Shaping a small helical binder against a TCA17-like protein

The surface this binder covers is built around a helix, with a short strand and several loops alongside it. Leucines, valines and isoleucines lie among asparagines and acidic side chains. It belongs to a TCA17-like protein from the yeast family Saccharomycetaceae, and the binder is a 72-residue miniprotein with four helices.

The target sequence: MSLVPCFVSLIDELDKPILIYVPNETENELNDVLKYNVLSNISLDYFESPLITWTSLDTKPLLKSIFQLEGVSVFGMLIKQTGLKIVIGFAQNTLNGGDDELKEIDQIFESVRKIYVRVKCNPLIANGDEISTVESLERKFDELFTSTEVEL

The starting binder: SRRERYLAAYGGLTMSRRARRLLEALIEFQDGEISAKELLRVLQRYGLTIPQFQAVKVRIEAEEEARAARNN

Predicted structure:
Amino acid sequence: MSLVPCFVSLIDELDKPILIYVPNETENELNDVLKYNVLSNISLDYFESPLITWTSLDTKPLLKSIFQLEGVSVFGMLIKQTGLKIVIGFAQNTLNGGDDELKEIDQIFESVRKIYVRVKCNPLIANGDEISTVESLERKFDELFTSTEVEL
Amino acid sequence: SRRERYLAAYGGLTMSRRARRLLEALIEFQDGEISAKELLRVLQRYGLTIPQFQAVKVRIEAEEEARAARNN
Repeated sequence: MSLVPCFVSLIDELDKPILIYVPNETENELNDVLKYNVLSNISLDYFESPLITWTSLDTKPLLKSIFQLEGVSVFGMLIKQTGLKIVIGFAQNTLNGGDDELKEIDQIFESVRKIYVRVKCNPLIANGDEISTVESLERKFDELFTSTEVEL
Repeated sequence: SRRERYLAAYGGLTMSRRARRLLEALIEFQDGEISAKELLRVLQRYGLTIPQFQAVKVRIEAEEEARAARNN
């Protein structure tokens, strides 16, 4: 996997942010982290728009390009069954427009969704324990996005 | 015209009051009209989780302390 997002945002069915994950956050400029938080929050309008179709006829979640702003291309996916919203941003200079780009982005969304489900279904995390949920998500996202075995 | 570019990039949707205020705050922050602390305060008003805000707040306070030390 060669494409790395600049942020991953998970938002619950009540439009409350669960987590905004920034790969290598300590190495990122504070200005960029704040920008990613704004981009994630303004994307919520898209999930409530009647003009956007978020599921296919067979109820499969659809990957949507939402907007491009401040050098970031933002994509979204709505899991209608649970109301989970996934928002992922990519620096525009990392997107090459190749034929496999959307496939790579879709695979990243699927990996993020699977991680979320594993954490939510973990019996060692108490229901409603937001701190433990966030810590587990961050750890698993670190494993996904910052442990690149191919580049070793 | 920066505001107009942001509204055009927003994709033609009716912008909620929340989104408009966040985008305006981001513009002001990037123009240097408000501080990172002020932008964080706007973000806290509209929905970041407390654990995430604590990490960002610590970074902002550390940068402000370091800047003040250099100016003394």

Every structure here is modelled, and every binding outcome is a prediction rather than a measurement. Each step makes one or more swaps in the running best binder, and only an improvement is carried forward.

What does R18L do? Binder R18, in helix 2, forms a salt bridge with target D45, hydrogen bonds to the backbone of N41 and rests against L44. Predicted affinity is far lower. The variant cannot be placed reliably on the target, so its contacts are unknown, but a short, branched, nonpolar side chain may suit this partly polar spot poorly.

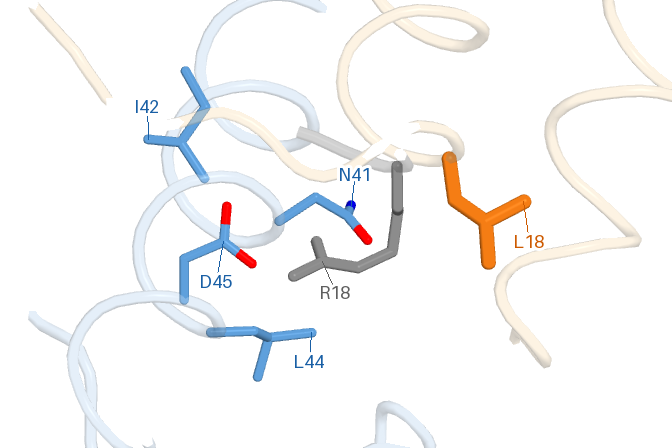
R18L near target N41, I42, L44 and D45, with the old side chain gray, the new one orange and target residues blue. In every panel, a dashed line is a polar contact in that particular model; the description keeps to bonds found in a majority of the models.

How about R18M at the same site, together with G11M and G47M? The two loop glycines only graze target Y46 and P17, respectively. This design is predicted to bind worse. M18 keeps target L44 but loses arginine's polar bonds, M47 leans on target P17, and M11 finds no steady partner. Binder Y10 also loses contacts, so the cost could come from either the arginine or the loops.

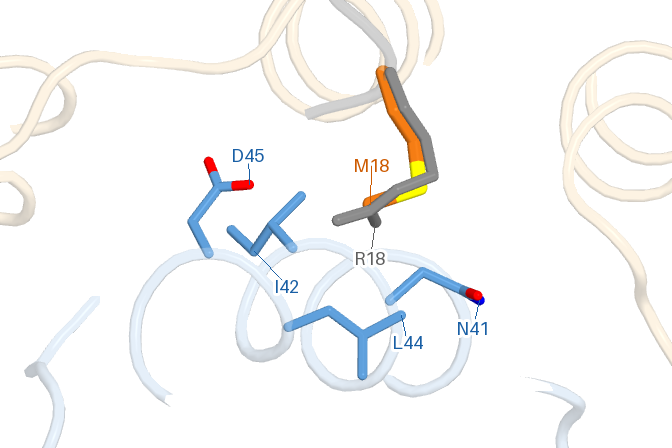
R18M beside target N41, I42, L44 and D45.

What happens with F29K, where the binder's phenylalanine lies against target N31 and L34? The variant is predicted to bind far worse, and the model settles on no dependable arrangement. An aromatic ring probably covers the target's leucine in a way that a flexible, charged lysine cannot.

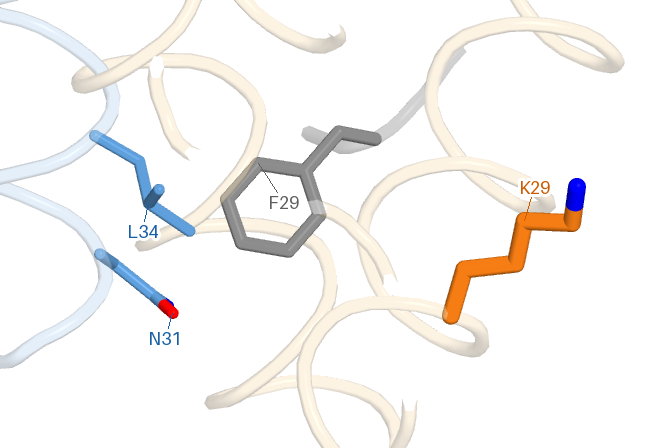
F29K, laid onto the earlier design's pose, with target N31 and L34.

What comes of combining M15L, L39K and I60A? Binder M15 brushes target D45, while L39 and I60 sit against target L34 and L30. Predicted affinity is much lower, with no trustworthy complex to inspect. Adding charge beside one target leucine and removing bulk beside another are plausible causes, though the swaps cannot be separated.

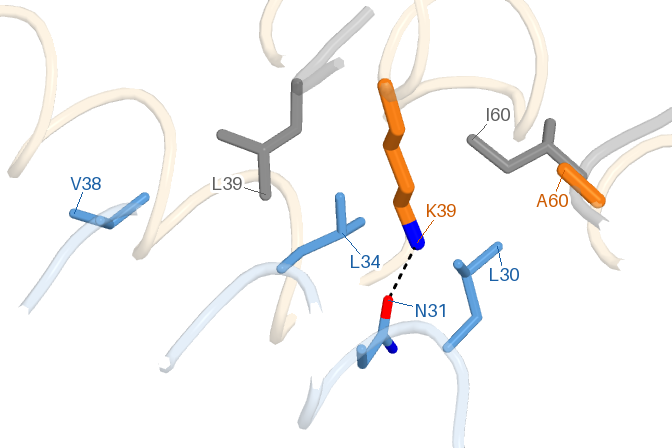
L39K and I60A with target L30, N31, L34 and V38.

How does Y10R fare? This binder tyrosine touches target I42, D45 and Y46 and makes hydrogen bonds with all three. Predicted affinity is about the same, so the tyrosine stays. R10 has no lasting contact, and a few others vanish elsewhere. The contacts do not explain why so much loss costs so little.

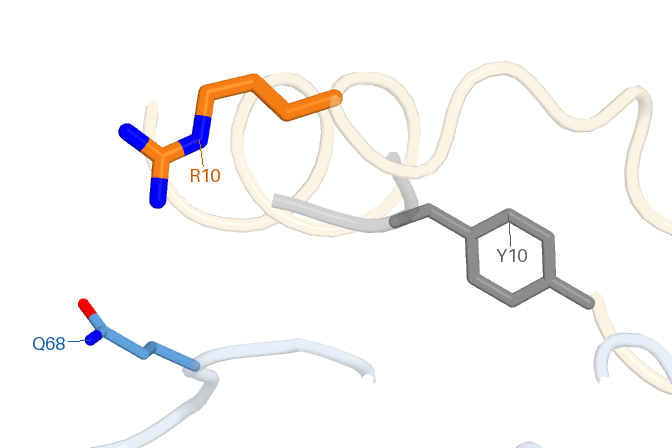
Y10R near target Q68, with the old binder laid onto the new pose.

What about A19S, A55R and E63Q together? Binder A19 rests on target I42, E63 rests on target L30, and A55 has no regular partner. The design is predicted to bind better and becomes the running best. S19 and Q63 keep those contacts, S19 adds a hydrogen bond to target D45, and R55 forms a salt bridge with target E138. These new partners for acidic residues may explain the gain, which comes even as binder R18 loses its salt bridge.

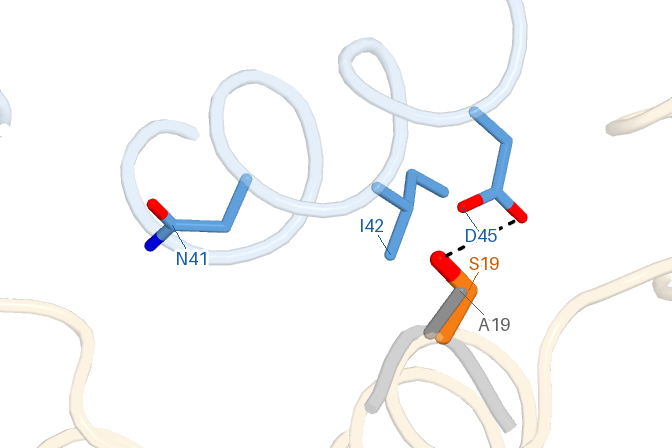
A19S among target N41, I42 and D45.

What follows from A8L, Q52S and Q63E? In the running best, A8 has no steady contact, Q52 skims target I20 and Q63 lies on target L30. Predicted affinity hardly moves, and the swaps are set aside. L8 remains unengaged, while S52 and E63 touch the old partners lightly. This suggests that glutamine at 63 was not the main source of the previous gain.

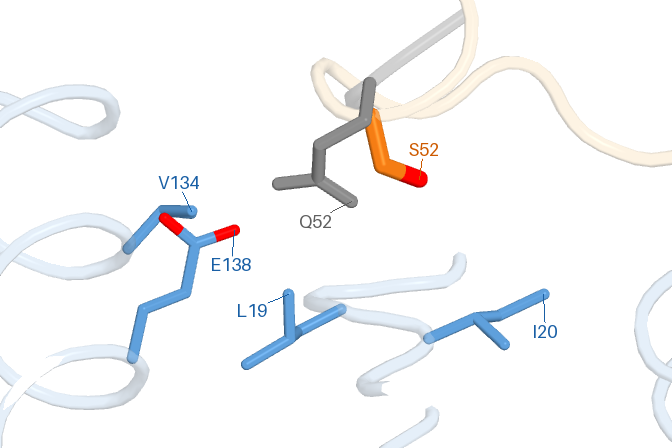
Q52S with target L19, I20, V134 and E138.

Does V56L make a difference? The binder's valine is just within reach of target E25, L30, V33 and L34. The variant is predicted to bind about as well, and valine is retained. Leucine adds only a glancing contact with target N37, so its extra carbon apparently buys no closer fit.

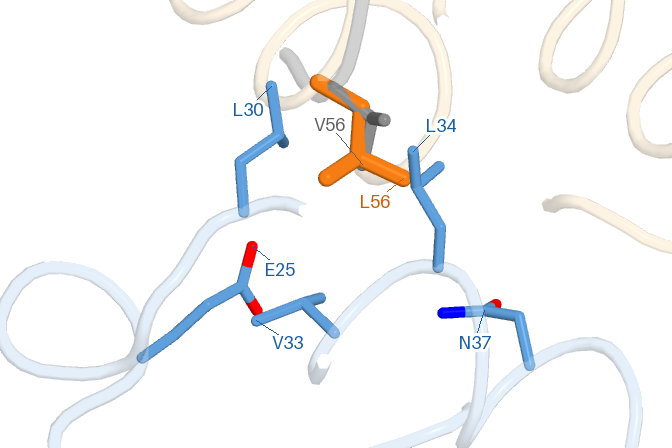
V56L facing target E25, L30, V33, L34 and N37.

What is the effect of Y10N, L26Y and R59E? Binder Y10 engages target I42, D45 and Y46, and L26 covers target K35 and V38. Binder R59 lies on target L30 and hydrogen bonds to the backbones of E25 and N28. Predicted affinity is lower. N10 meets target Y46 and F67, Y26 additionally reaches target E70, and E59 loses all of arginine's contacts. Glutamate cannot donate hydrogen bonds to backbone carbonyls, which may be part of the cost.

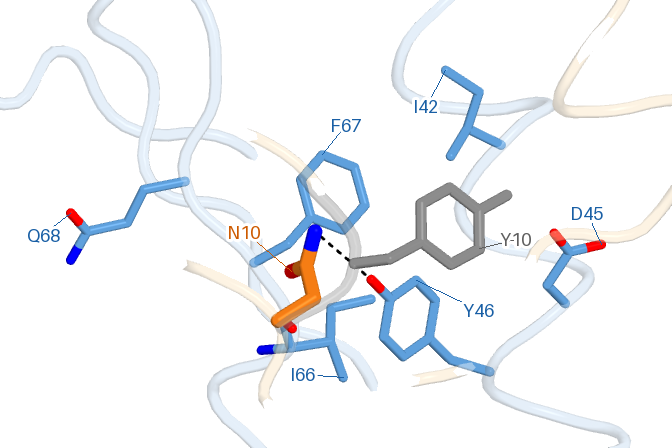
Y10N with target I42, D45, Y46 and F67.

How do R5G, A8Q and A9G play out in helix 1? Binder R5 pairs with target E70, A9 contacts target Y46 and L69, and A8 is unengaged. Predicted affinity is essentially unchanged, and the running best stands. None of the new residues holds a steady contact, so the lost interactions seem to contribute little.

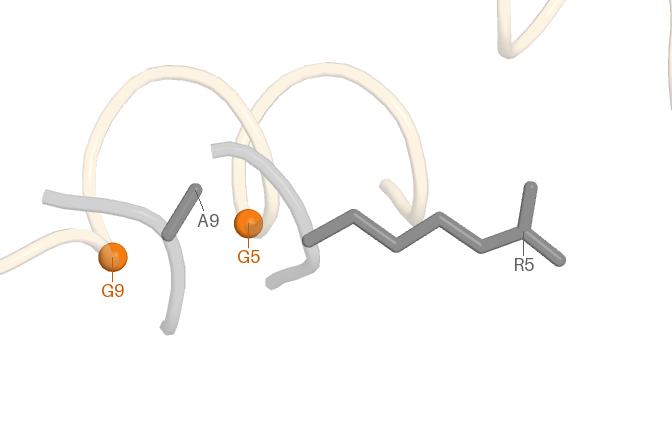
A9G and R5G, with the old binder laid onto the new pose.

What do the loop swaps L13V, L48I and T49P bring? Binder L13 sits on target Y46, L48 currently has no firm partner, and T49 grazes target P17. Predicted affinity is higher, and all three are carried forward. V13 keeps its partner, I48 meets target N37, and P49 lies across target P17, I18, L19 and I20. Proline's rigid ring may both steady the loop and fit this strand, though this step does not isolate it.

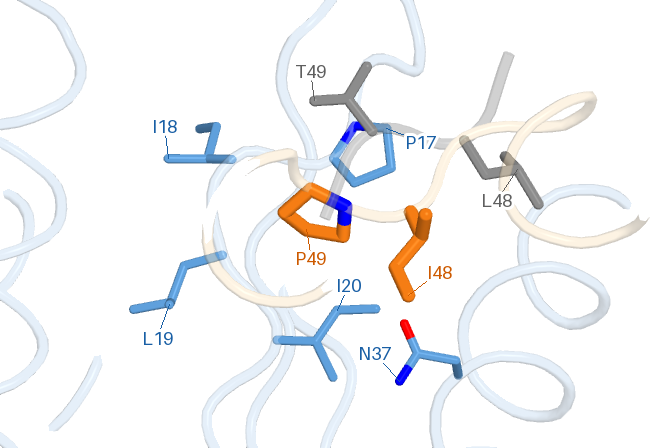
T49P and L48I by target P17 to I20 and N37, with the old binder laid onto the new pose.

What if Y10N comes with Y46F and P49M? Binder Y10 now touches target I42, D45, Y46 and F67, the binder's own Y46 brushes target N41, and P49 spans target P17 to I20. The result is predicted to bind worse. N10 holds only target Y46, F46 has no stable contact, and M49 merely skims target P17. Since Y10R was tolerated, the lost proline contacts are a reasonable suspect.

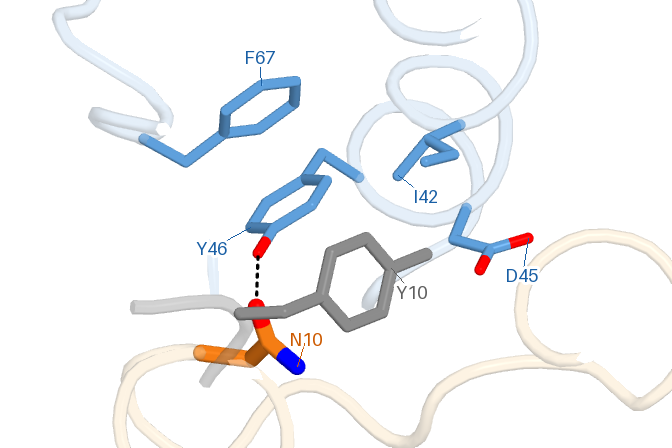
Y10N alongside target I42, D45, Y46 and F67.

How does the binder respond to Q30G, Q52E and R55E? Q30 lightly touches target K35 and E70, Q52 hydrogen bonds to target I20, E25 and N37, and R55 forms salt bridges with target E25 and E138. Predicted affinity is far lower. G30 has no steady partner, while E52 sits near target E138 and E55 near target E25. Repulsion between like charges has probably replaced attraction.

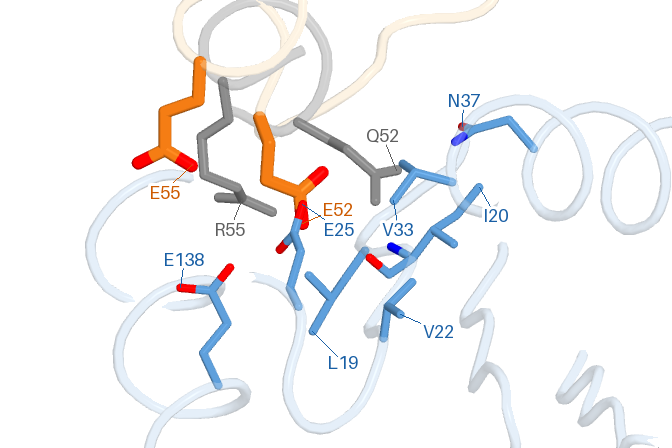
Q52E and R55E with target I20, E25, N37 and E138.

What does P51R change? This proline in binder helix 4 makes only faint contact with target V134. The variant is predicted to bind better and takes over as the running best. R51 lies along V134 and forms salt bridges with target E135 and E138, so complementary charge is a likely reason. The backbones of binder Y46 and G47 also gain hydrogen bonds to target N41, perhaps because the loop can settle differently.

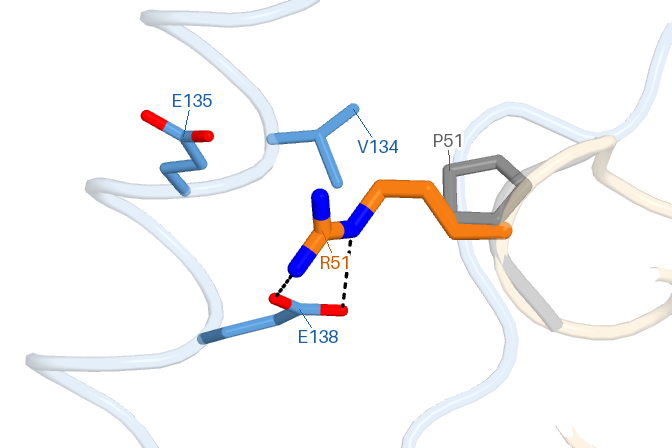
P51R next to target V134, E135 and E138.

And L43A, where the binder's helix 3 leucine presses against target N37 and V38? Predicted affinity is much lower. Alanine holds neither contact, and its lone methyl group probably leaves a gap in the middle of the interface.

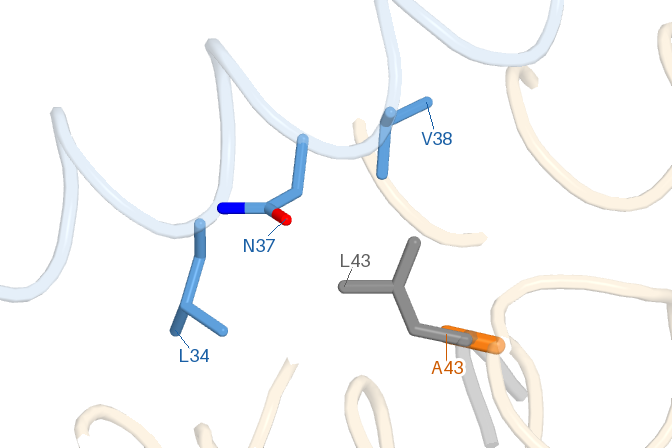
L43A opposite target L34, N37 and V38.

Where do A9R, P49L and R51M lead? Binder A9 touches target L69, P49 covers target P17 to I20, and R51 engages target V134, E135 and E138. This combination is predicted to bind far worse. R9 moves to target Q68 and L49 finds several partners, including target I11 and L44, but M51 makes no salt bridges. Losing those, along with the backbone bonds from binder Y46 and G47, may outweigh leucine's new contacts.

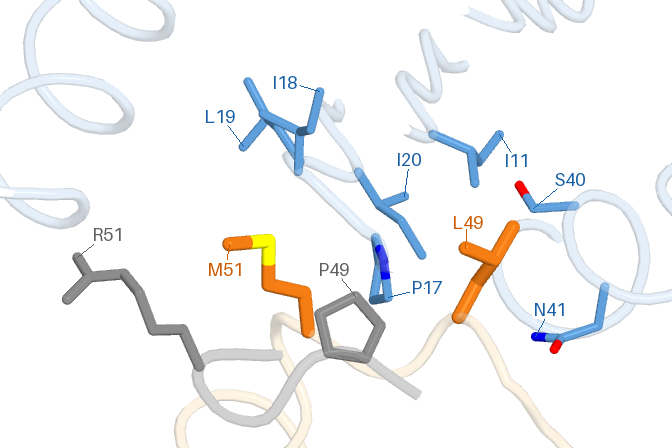
P49L and R51M near target I11, P17 to I20 and N41, with the old binder laid onto the new pose.

What do L22V, L39I and L43K do together? Binder L22 rests on target N41 and I42, L39 on target L34, and L43 on target N37 and V38. Predicted affinity is far lower. V22 shifts to target V38, I39 keeps its partner, and K43 keeps both of its own while hydrogen bonding to the backbone of target N37. Burying lysine's charge and shortening residue 22 could each be costly, even though contacts persist.

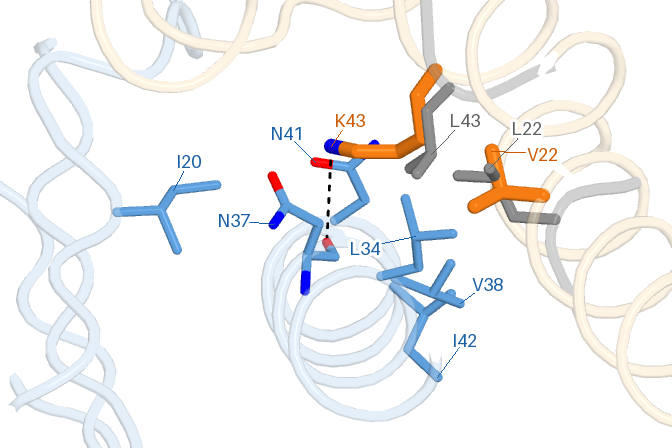
L43K and L22V with target N37, V38, N41 and I42.

What does P49T do alone, restoring threonine where the binder's proline covers target P17 to I20? The design is predicted to bind worse, so proline stays. T49 reaches only P17, and two nearby backbone hydrogen bonds to target N41 disappear. This single swap supports a contribution from proline itself, probably through both packing and loop shape.

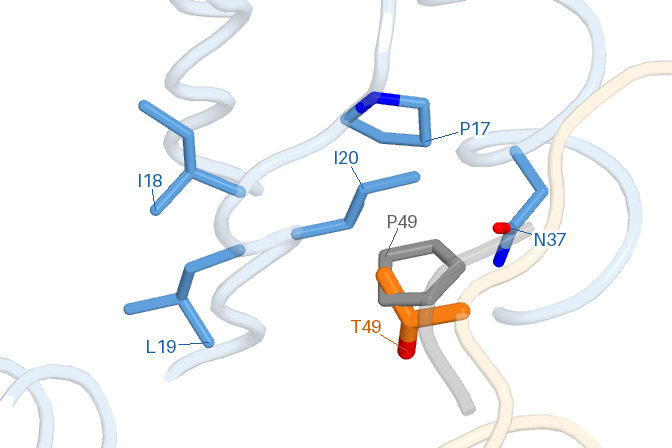
P49T beside target P17, I18, L19, I20 and N37.

The overall best design carries L13V, A19S, L48I, T49P, P51R, A55R and E63Q, and it is predicted to bind far better than the start.

Its sequence: SRRERYLAAYGGVTMSRRSRRLLEALIEFQDGEISAKELLRVLQRYGIPIRQFQRVKVRIEAQEEARAARNN

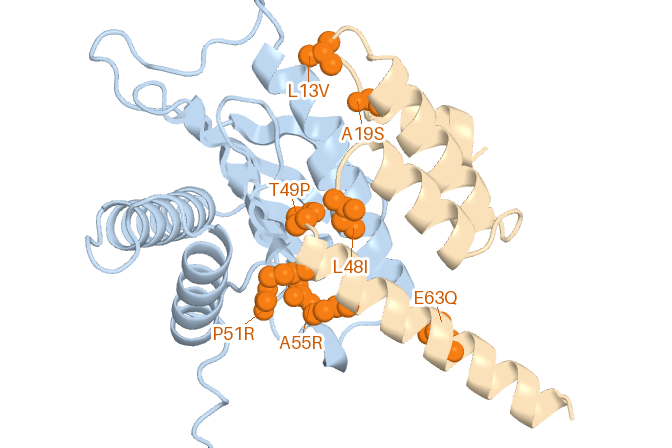
The whole final complex, with the target pale blue, the binder pale orange and side chains that differ from the start as orange spheres.

The predictions favor a binder that lays nonpolar side chains along target L30, L34, V38 and I42, using positions 22, 26, 29, 39, 43 and 60. The clearest evidence is for a bulky hydrophobic residue at 29 and 43. Every design that put lysine into this face had much lower predicted affinity, as did trimming L43 to alanine.

Around that face, they favor proline at binder position 49 against the target's strand, and arginines at 51 and 55 facing target E25, E135 and E138. Arginine is also worth keeping at binder position 18, although its salt bridge comes and goes. Serine at 19 and arginine at 59 supply hydrogen bonds, but like R55 they were tested only in groups. Binder positions 5, 8 and 9 look more forgiving. The changes to avoid are new charges or gaps in the nonpolar center, and acidic side chains where helix 4 meets the target's glutamates.